The target is a DUF2283 domain-containing protein from Faecalibaculum rodentium.

Target sequence: MLSIKNPKIDYDSTYDVLYVRLNDSTNVYGDEEPDNLVFFRDLDTDEFVGITIMDYLHMLKTGDSRLSSVPANIDLSAINKSLNLRA

Starting minibinder: MSKKLKELLKKVARELNKEYGKNAEAYVYKEDGKPMLRAEKGRPHGLSPDDLSDKIKEMYEEFNRVAEELAKQ

Predicted complex (target, then binder):
């Protein structure tokens, strides 16, 4: 059984990109919909494994409605607190 | 995304893992409403197109041809 105690979260402040991965697998493919949100799934199972959000802080500060598309199992509020990001 | 385009995307993703290892990720985005393929080598985002092998560039071209054909339907 593969398990990760915590999801892997990386924020690139140079390019304003948030990376969230629920495991450490690179066996994934992505589909960007809506613009700026890339949903990644496992190549073999099609299970959701993470999201990449481009222009993340900008979207957070402007209240961009695309952020409501983020799956509920990804707690953006907790992520923002851990990264010290504010709208 | 159509079943055909999804299979082509998966093919690229597998080849990226084989050639470039960890953090090489493939995804589909939209350009003027048309599905387009993008592959990244590592992080942060910003992979140069010149870094891609000829094999992966051929897969990009196949993806684009199929996407254009489906758009005509």
């Amino acid at each position: 059984m593969l398990s990760i105690k915590n999801p892997k979260i990386d924020y690139d402040s140079t390019y304003d990109v948030l990376y969230v991965r629920l495991n450490d697998s690179t066996n994934v493919y992505g589909d960007e919909e809506p613009d700026n949100l890339v949903f990644f799934r496992d190549l073999d199972t099609d299970e959701f494994v993470g999201i990449t959000i481009m222009d993340y802080l900008h979207m957070l500060k402007t209240g961009d409605s695309r952020l409501s598309s983020v799956p509920a199992n990804i707690d953006l509020s907790a992520i923002n607190k851990s990264l010290n990001l504010r709208a | 995304m159509s079943k055909k385009l999804k299979e082509l995307l998966k093919k690229v993703a597998r080849e990226l893992n084989k050639e470039y290892g960890k953090n090489a990720e493939a995804y589909v985005y939209k350009e003027d409403g048309k599905p387009m393929l993008r592959a990244e080598k590592g992080r942060p985002h910003g992979l140069s197109p010149d870094d891609l092998s000829d094999k992966i560039k051929e897969m990009y071209e196949e993806f684009n041809r199929v996407a254009e054909e489906l758009a005509k339907q």

All structures and outcomes here are computational predictions about the binding interface, not measurements.

Q: The starting design is the first template. Its Y27, in the first strand, lies against target G30, V38 and F40. What does Y27R do?

A: The variant is expected to be a weaker binder. R27 forms a salt bridge with target E32 and keeps G30 and V38, but loses F40, and some packing elsewhere disappears. This partly nonpolar patch probably suits an aromatic ring better than a flexible, charged chain.

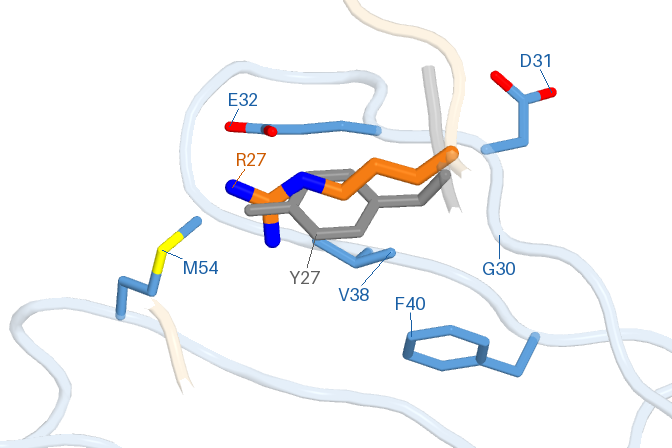
Y27R near target G30, E32, V38 and F40, with the old side chain gray, the new one orange and target residues blue. Dashes in these pictures mark polar contacts in a single prediction; some don't hold up in repeat predictions, and the text doesn't count them.

Q: Binder loop residue H45 has no stable contact with the target. Does H45D matter?

A: It is expected to reduce affinity. D45 makes no stable contact either, so contacts do not explain the result. Added negative charge may be unfavorable near this acidic target.

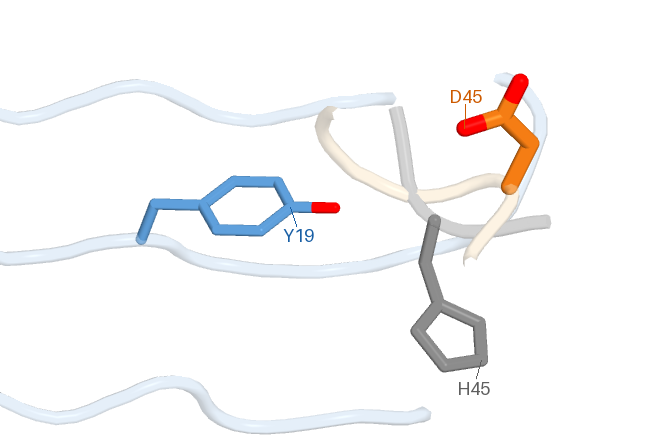
H45D and target Y19.

Q: Beside Y27 and its packing on target G30, V38 and F40, binder V28 makes backbone hydrogen bonds with target G30 and E32. How does Y27W+V28A fare?

A: Predicted affinity is about the same, and the template stays. W27 keeps the packing and hydrogen-bonds to target E32. A28 keeps the strand pairing, which uses only backbone atoms and so may tolerate a smaller side chain.

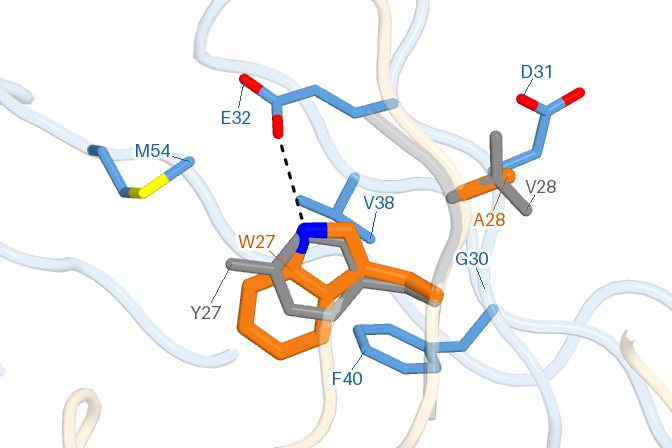
Y27W+V28A beside target G30, E32, V38 and F40.

Q: A13, in the binder's first helix, rests against target L43. What happens with A13R?

A: This is expected to be a much weaker binder. No reliable bound arrangement emerges, so its contacts are unknown. Arginine plausibly cannot fit where alanine's methyl group lets the helix sit close.

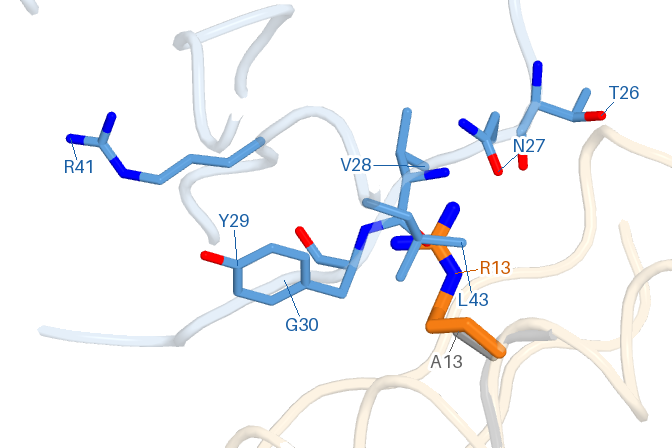
A13R overlaid on the template's pose, near target V28, Y29 and L43.

Q: What if binder H45, with no steady partner, undergoes the substitution H45R?

A: Little change in affinity is expected. R45 only grazes target Y19 and M54, apparently too lightly to help.

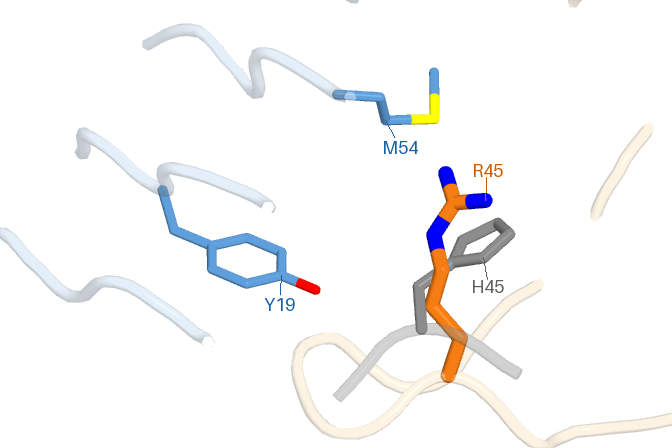
H45R with target Y19 and M54.

Q: Binder strand residue E25 forms a salt bridge with target R21 and touches V28 and F40. What follows from E25D?

A: The substitution is expected to reduce affinity. D25 keeps target R21 and F40 but loses V28, and binder R14 loses its hydrogen bond to the target L43 backbone. With the charge unchanged, shorter reach is a likely cause.

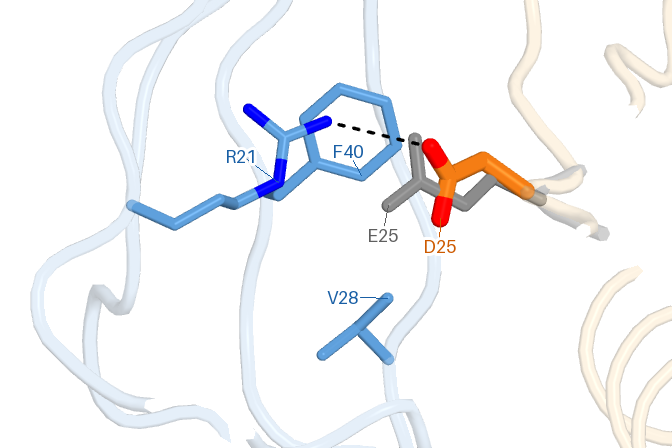
E25D among target R21, V28 and F40.

Q: Binder helix residue N17 hydrogen-bonds to the backbone of target T26. What does N17K bring?

A: It is expected to enhance affinity, and the variant becomes the template. K17 keeps that bond and adds packing against target L43. Lysine's long hydrocarbon stem suits leucine, which may outweigh two lost contacts: binder K6's salt bridge with target D46 and binder Y27's packing on target F40.

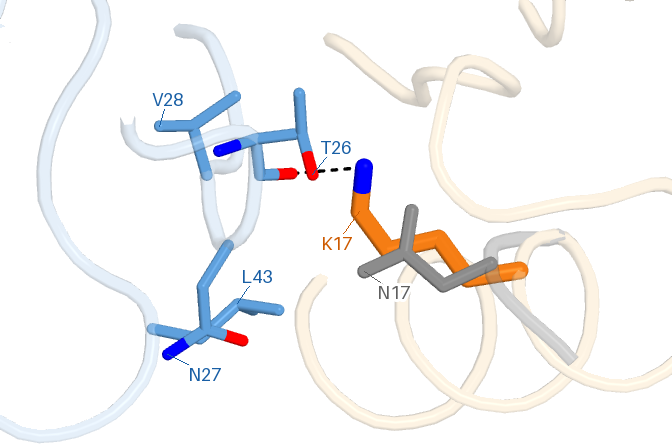
N17K near target T26 and L43.

Q: Binder E25 still meets target R21, V28 and F40. What does reversing its charge with E25R do?

A: Predicted affinity hardly moves, and E25 stays. R25 retains only the contact with target F40. Neither the salt bridge nor the target V28 contact therefore seems essential. Given the aspartate result, side-chain length may matter more than charge.

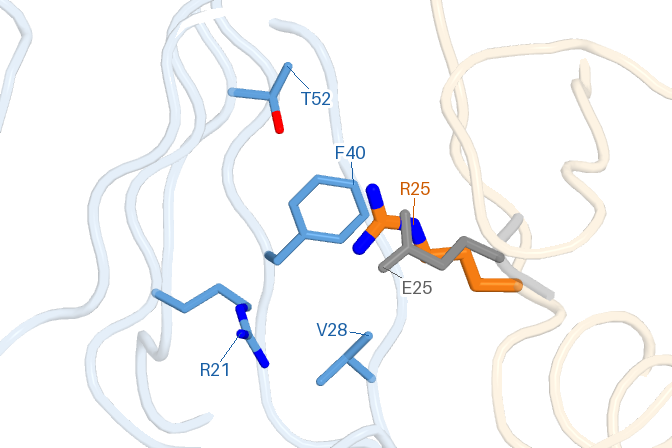
E25R among target R21, V28 and F40.

Q: Binder K17 contacts target T26 and L43, while binder loop residue K22 has a backbone hydrogen bond to T26. How does K17R+K22F compare?

A: A much weaker binder is expected. Both new residues lie against target T26, but their hydrogen bonds are gone, as is position 17's contact with L43. These losses probably outweigh new packing by binder P44 and H45, though neither substitution can be blamed alone.

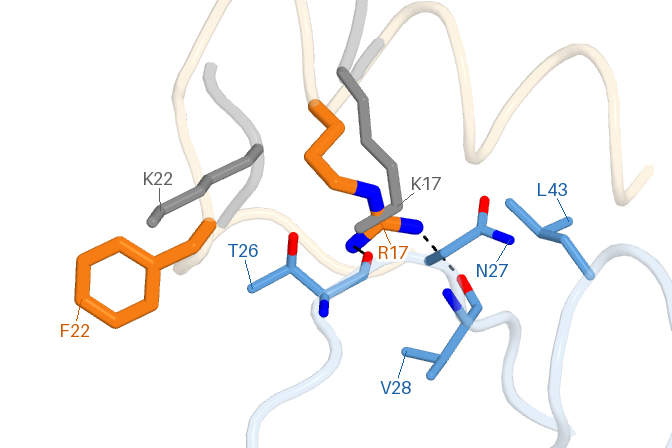
K17R+K22F around target T26, N27 and L43.

Q: Binder helix residue K10 lies across target Y29 and L43, hydrogen-bonds to the L43 backbone and pairs with D46. Binder E25 meets target R21, V28 and F40. What about K10R+E25P?

A: The pair is expected to reduce affinity sharply. The binder shifts, and R10 keeps packing on target L43 but leaves Y29 and swaps D46 for D44. P25 keeps its packing without the salt bridge. Proline may distort the strand, or arginine may displace the helix.

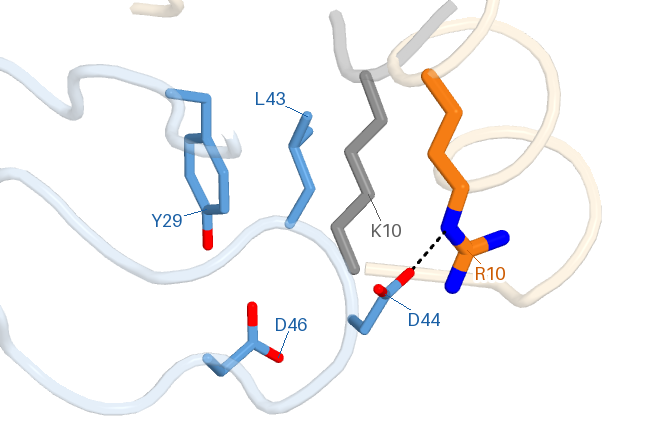
K10R with target Y29, L43, D44 and D46.

Q: In the binder's strand, A26 pairs with the backbone of target G30, and K30 forms a salt bridge with target E33. What is the effect of A26H+K30H?

A: The variant is expected to bind far more weakly. H26 adds contacts with target V28 and Y29, and H30 trades the salt bridge for hydrogen bonds to target D31 and E33. Meanwhile binder K10 loses target Y29 and D46. Crowding near Y29, the lost charge, or both could be responsible.

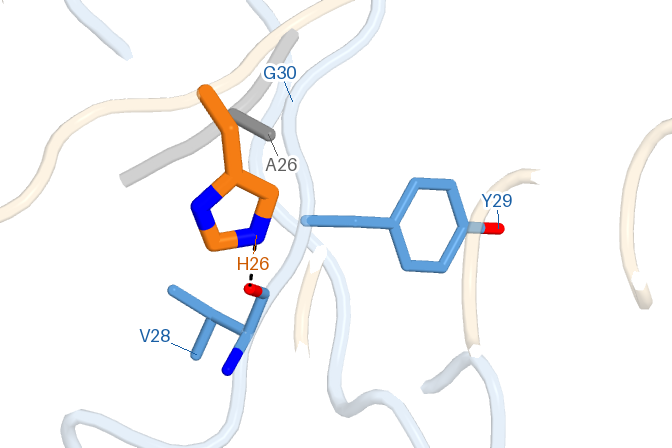
A26H beside target V28, Y29 and G30.

Q: Binder K6 now only brushes target Y29 and D46, while K10, a helical turn away, engages both and L43. What does K6S+K10A do?

A: It is expected to reduce affinity greatly, and the binder cannot be placed with confidence. Short, neutral side chains presumably can neither cover target Y29 nor complement D46.

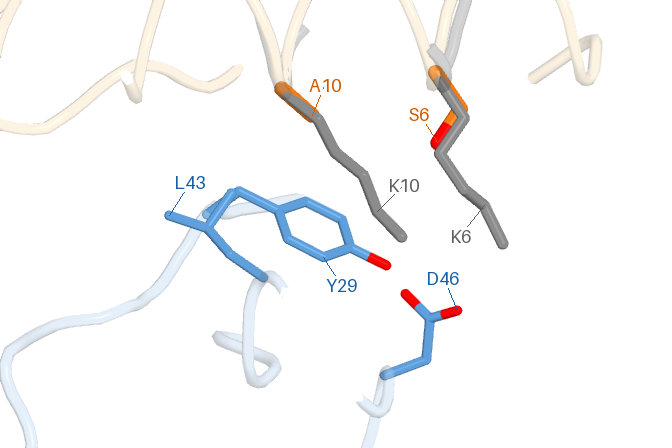
K6S+K10A overlaid on the template's pose, near target Y29, L43 and D46.

Q: With binder K6 lightly touching target Y29 and D46, and binder A26 paired to target G30, how does K6R+A26V fare?

A: This variant is expected to be a stronger binder and becomes the template. R6 packs against and hydrogen-bonds to target Y29, despite the like charge of target R41 nearby. V26 preserves the backbone pairing. Arginine's flat end group suits an aromatic ring and valine favors strands, so either could contribute.

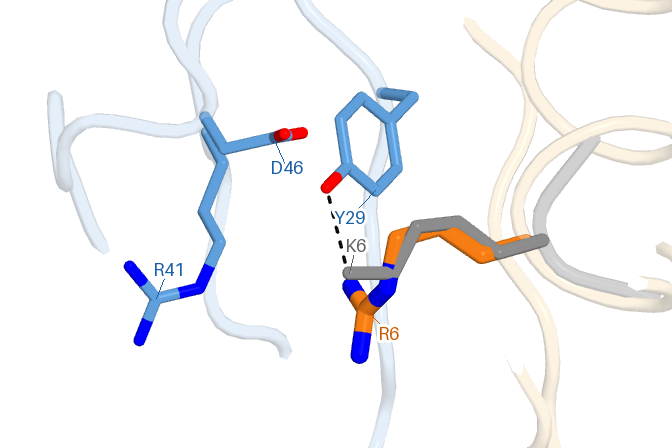
K6R near target Y29, R41 and D46.

Q: Binder helix residue L9 touches target Y29, and binder loop residue P44 touches target Y15. What comes of L9V+P44Q?

A: Together they are expected to enhance affinity, and both enter the template. Each keeps its packing, Q44 adds a hydrogen bond to target Y19, and binder K10 regains a bond to the target L43 backbone that the previous template lacks. Glutamine's amide, a good partner for tyrosine, is a plausible reason, but its effect is not isolated.

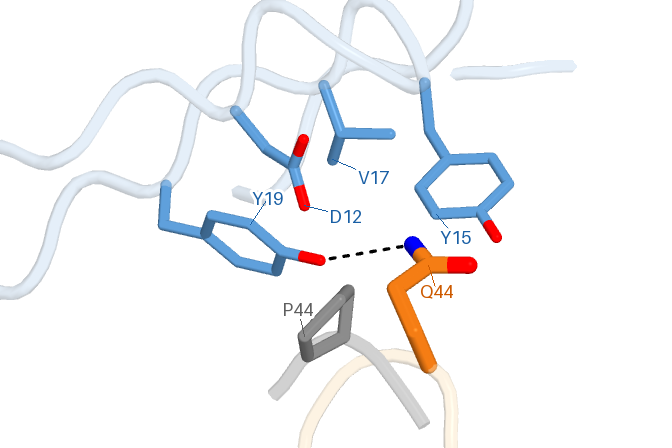
P44Q beside target Y15 and Y19.

Q: Binder K10 engages target Y29, L43 and D46, and binder Y27 now rests on target G30, E32 and V38. What does K10L+Y27W change?

A: A weaker binder is expected. L10 keeps the packing but cannot make lysine's hydrogen bond or salt bridge. W27 touches target G30 and V38 and hydrogen-bonds to E32. Since tryptophan is tolerated in Y27W+V28A, losing lysine's charged tip is the likelier cause.

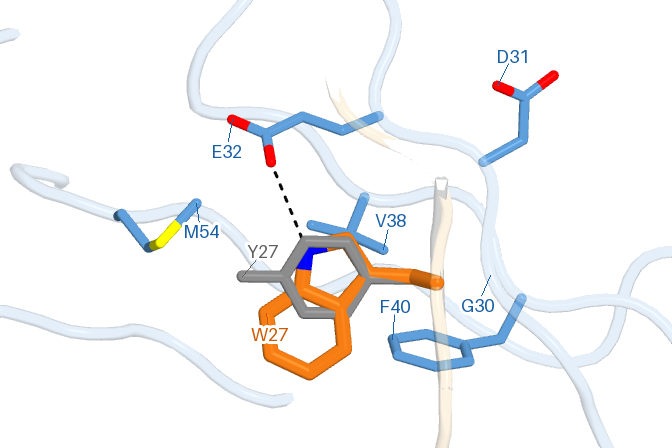
Y27W near target G30, E32 and V38.

Q: Binder V9 touches target Y29. Along the same helix, R14 packs against target L43, bonds to its backbone and pairs with D44. How does V9T+R14Q compare?

A: Affinity is expected to stay about level, and the template is kept. T9, shaped like valine, still meets target Y29, while Q14 merely skims L43. The contacts of binder R14 may be worth less than they appear.

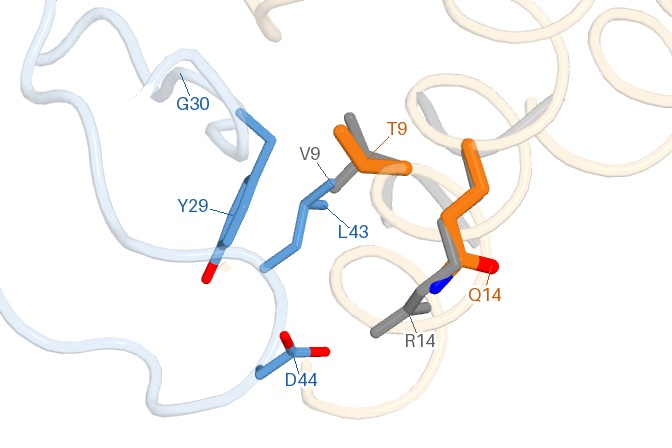
V9T+R14Q with target Y29, L43 and D44.

Q: Binder V28 pairs with target G30 and E32. Binder loop residue R43 forms a salt bridge with target D10 and lies on Y19, close to the positive R21. What results from V28H+R43N?

A: These substitutions are expected to reduce affinity. H28 keeps the pairing and adds a hydrogen bond to target D31, while N43 keeps Y19 but only hydrogen-bonds to D10. Binder K30 also loses its salt bridge with target E33. The new hydrogen bonds probably fail to replace the lost charge pairs.

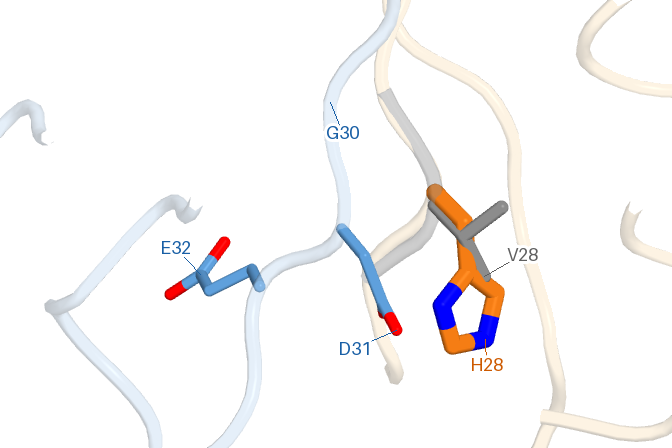
V28H beside target G30, D31 and E32.

The best design carries K6R+L9V+N17K+A26V+P44Q and is expected to be a much stronger binder than the starting design.

Final sequence: MSKKLRELVKKVARELKKEYGKNAEVYVYKEDGKPMLRAEKGRQHGLSPDDLSDKIKEMYEEFNRVAEELAKQ

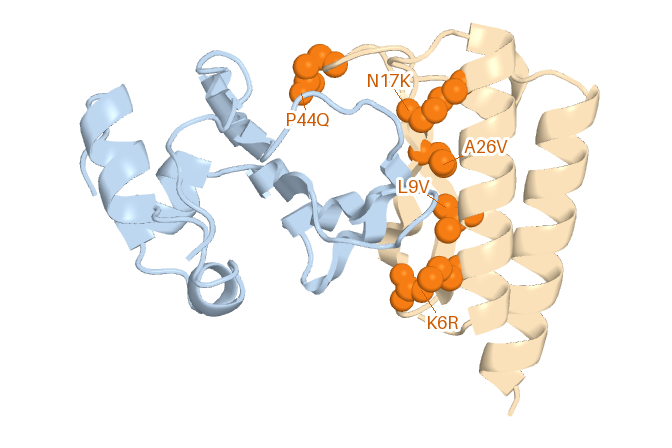
The final complex, with the target pale blue, the binder pale orange and side chains that differ from the start as orange spheres.

The predictions favor a binder that pairs a strand with target G30 and E32 through the backbones of positions 26 and 28. Valine suits both, with an aromatic residue at 27 lying over target G30 and V38. A long side chain at 25 reaches target F40, and lysine at 30 complements target E33.

On the binder's helix, they favor covering target Y29 and L43 with compact residues at 9 and 13, surrounded by R6, K10 and K17, whose long stems pack while their tips can make polar contacts. Position 14 seems more forgiving. In the binder's loop, R43 and Q44 suit target D10, Y15 and Y19.

The predictions argue against arginine at binder positions 13 and 27 and aspartate at 25 and 45. Every variant that replaces K10, or puts histidine in the strand, is also expected to bind more weakly, although each carries a second substitution. New contacts alone are a poor guide: the favored variants add theirs while keeping the strand pairing and K10's hold on target Y29 and D46.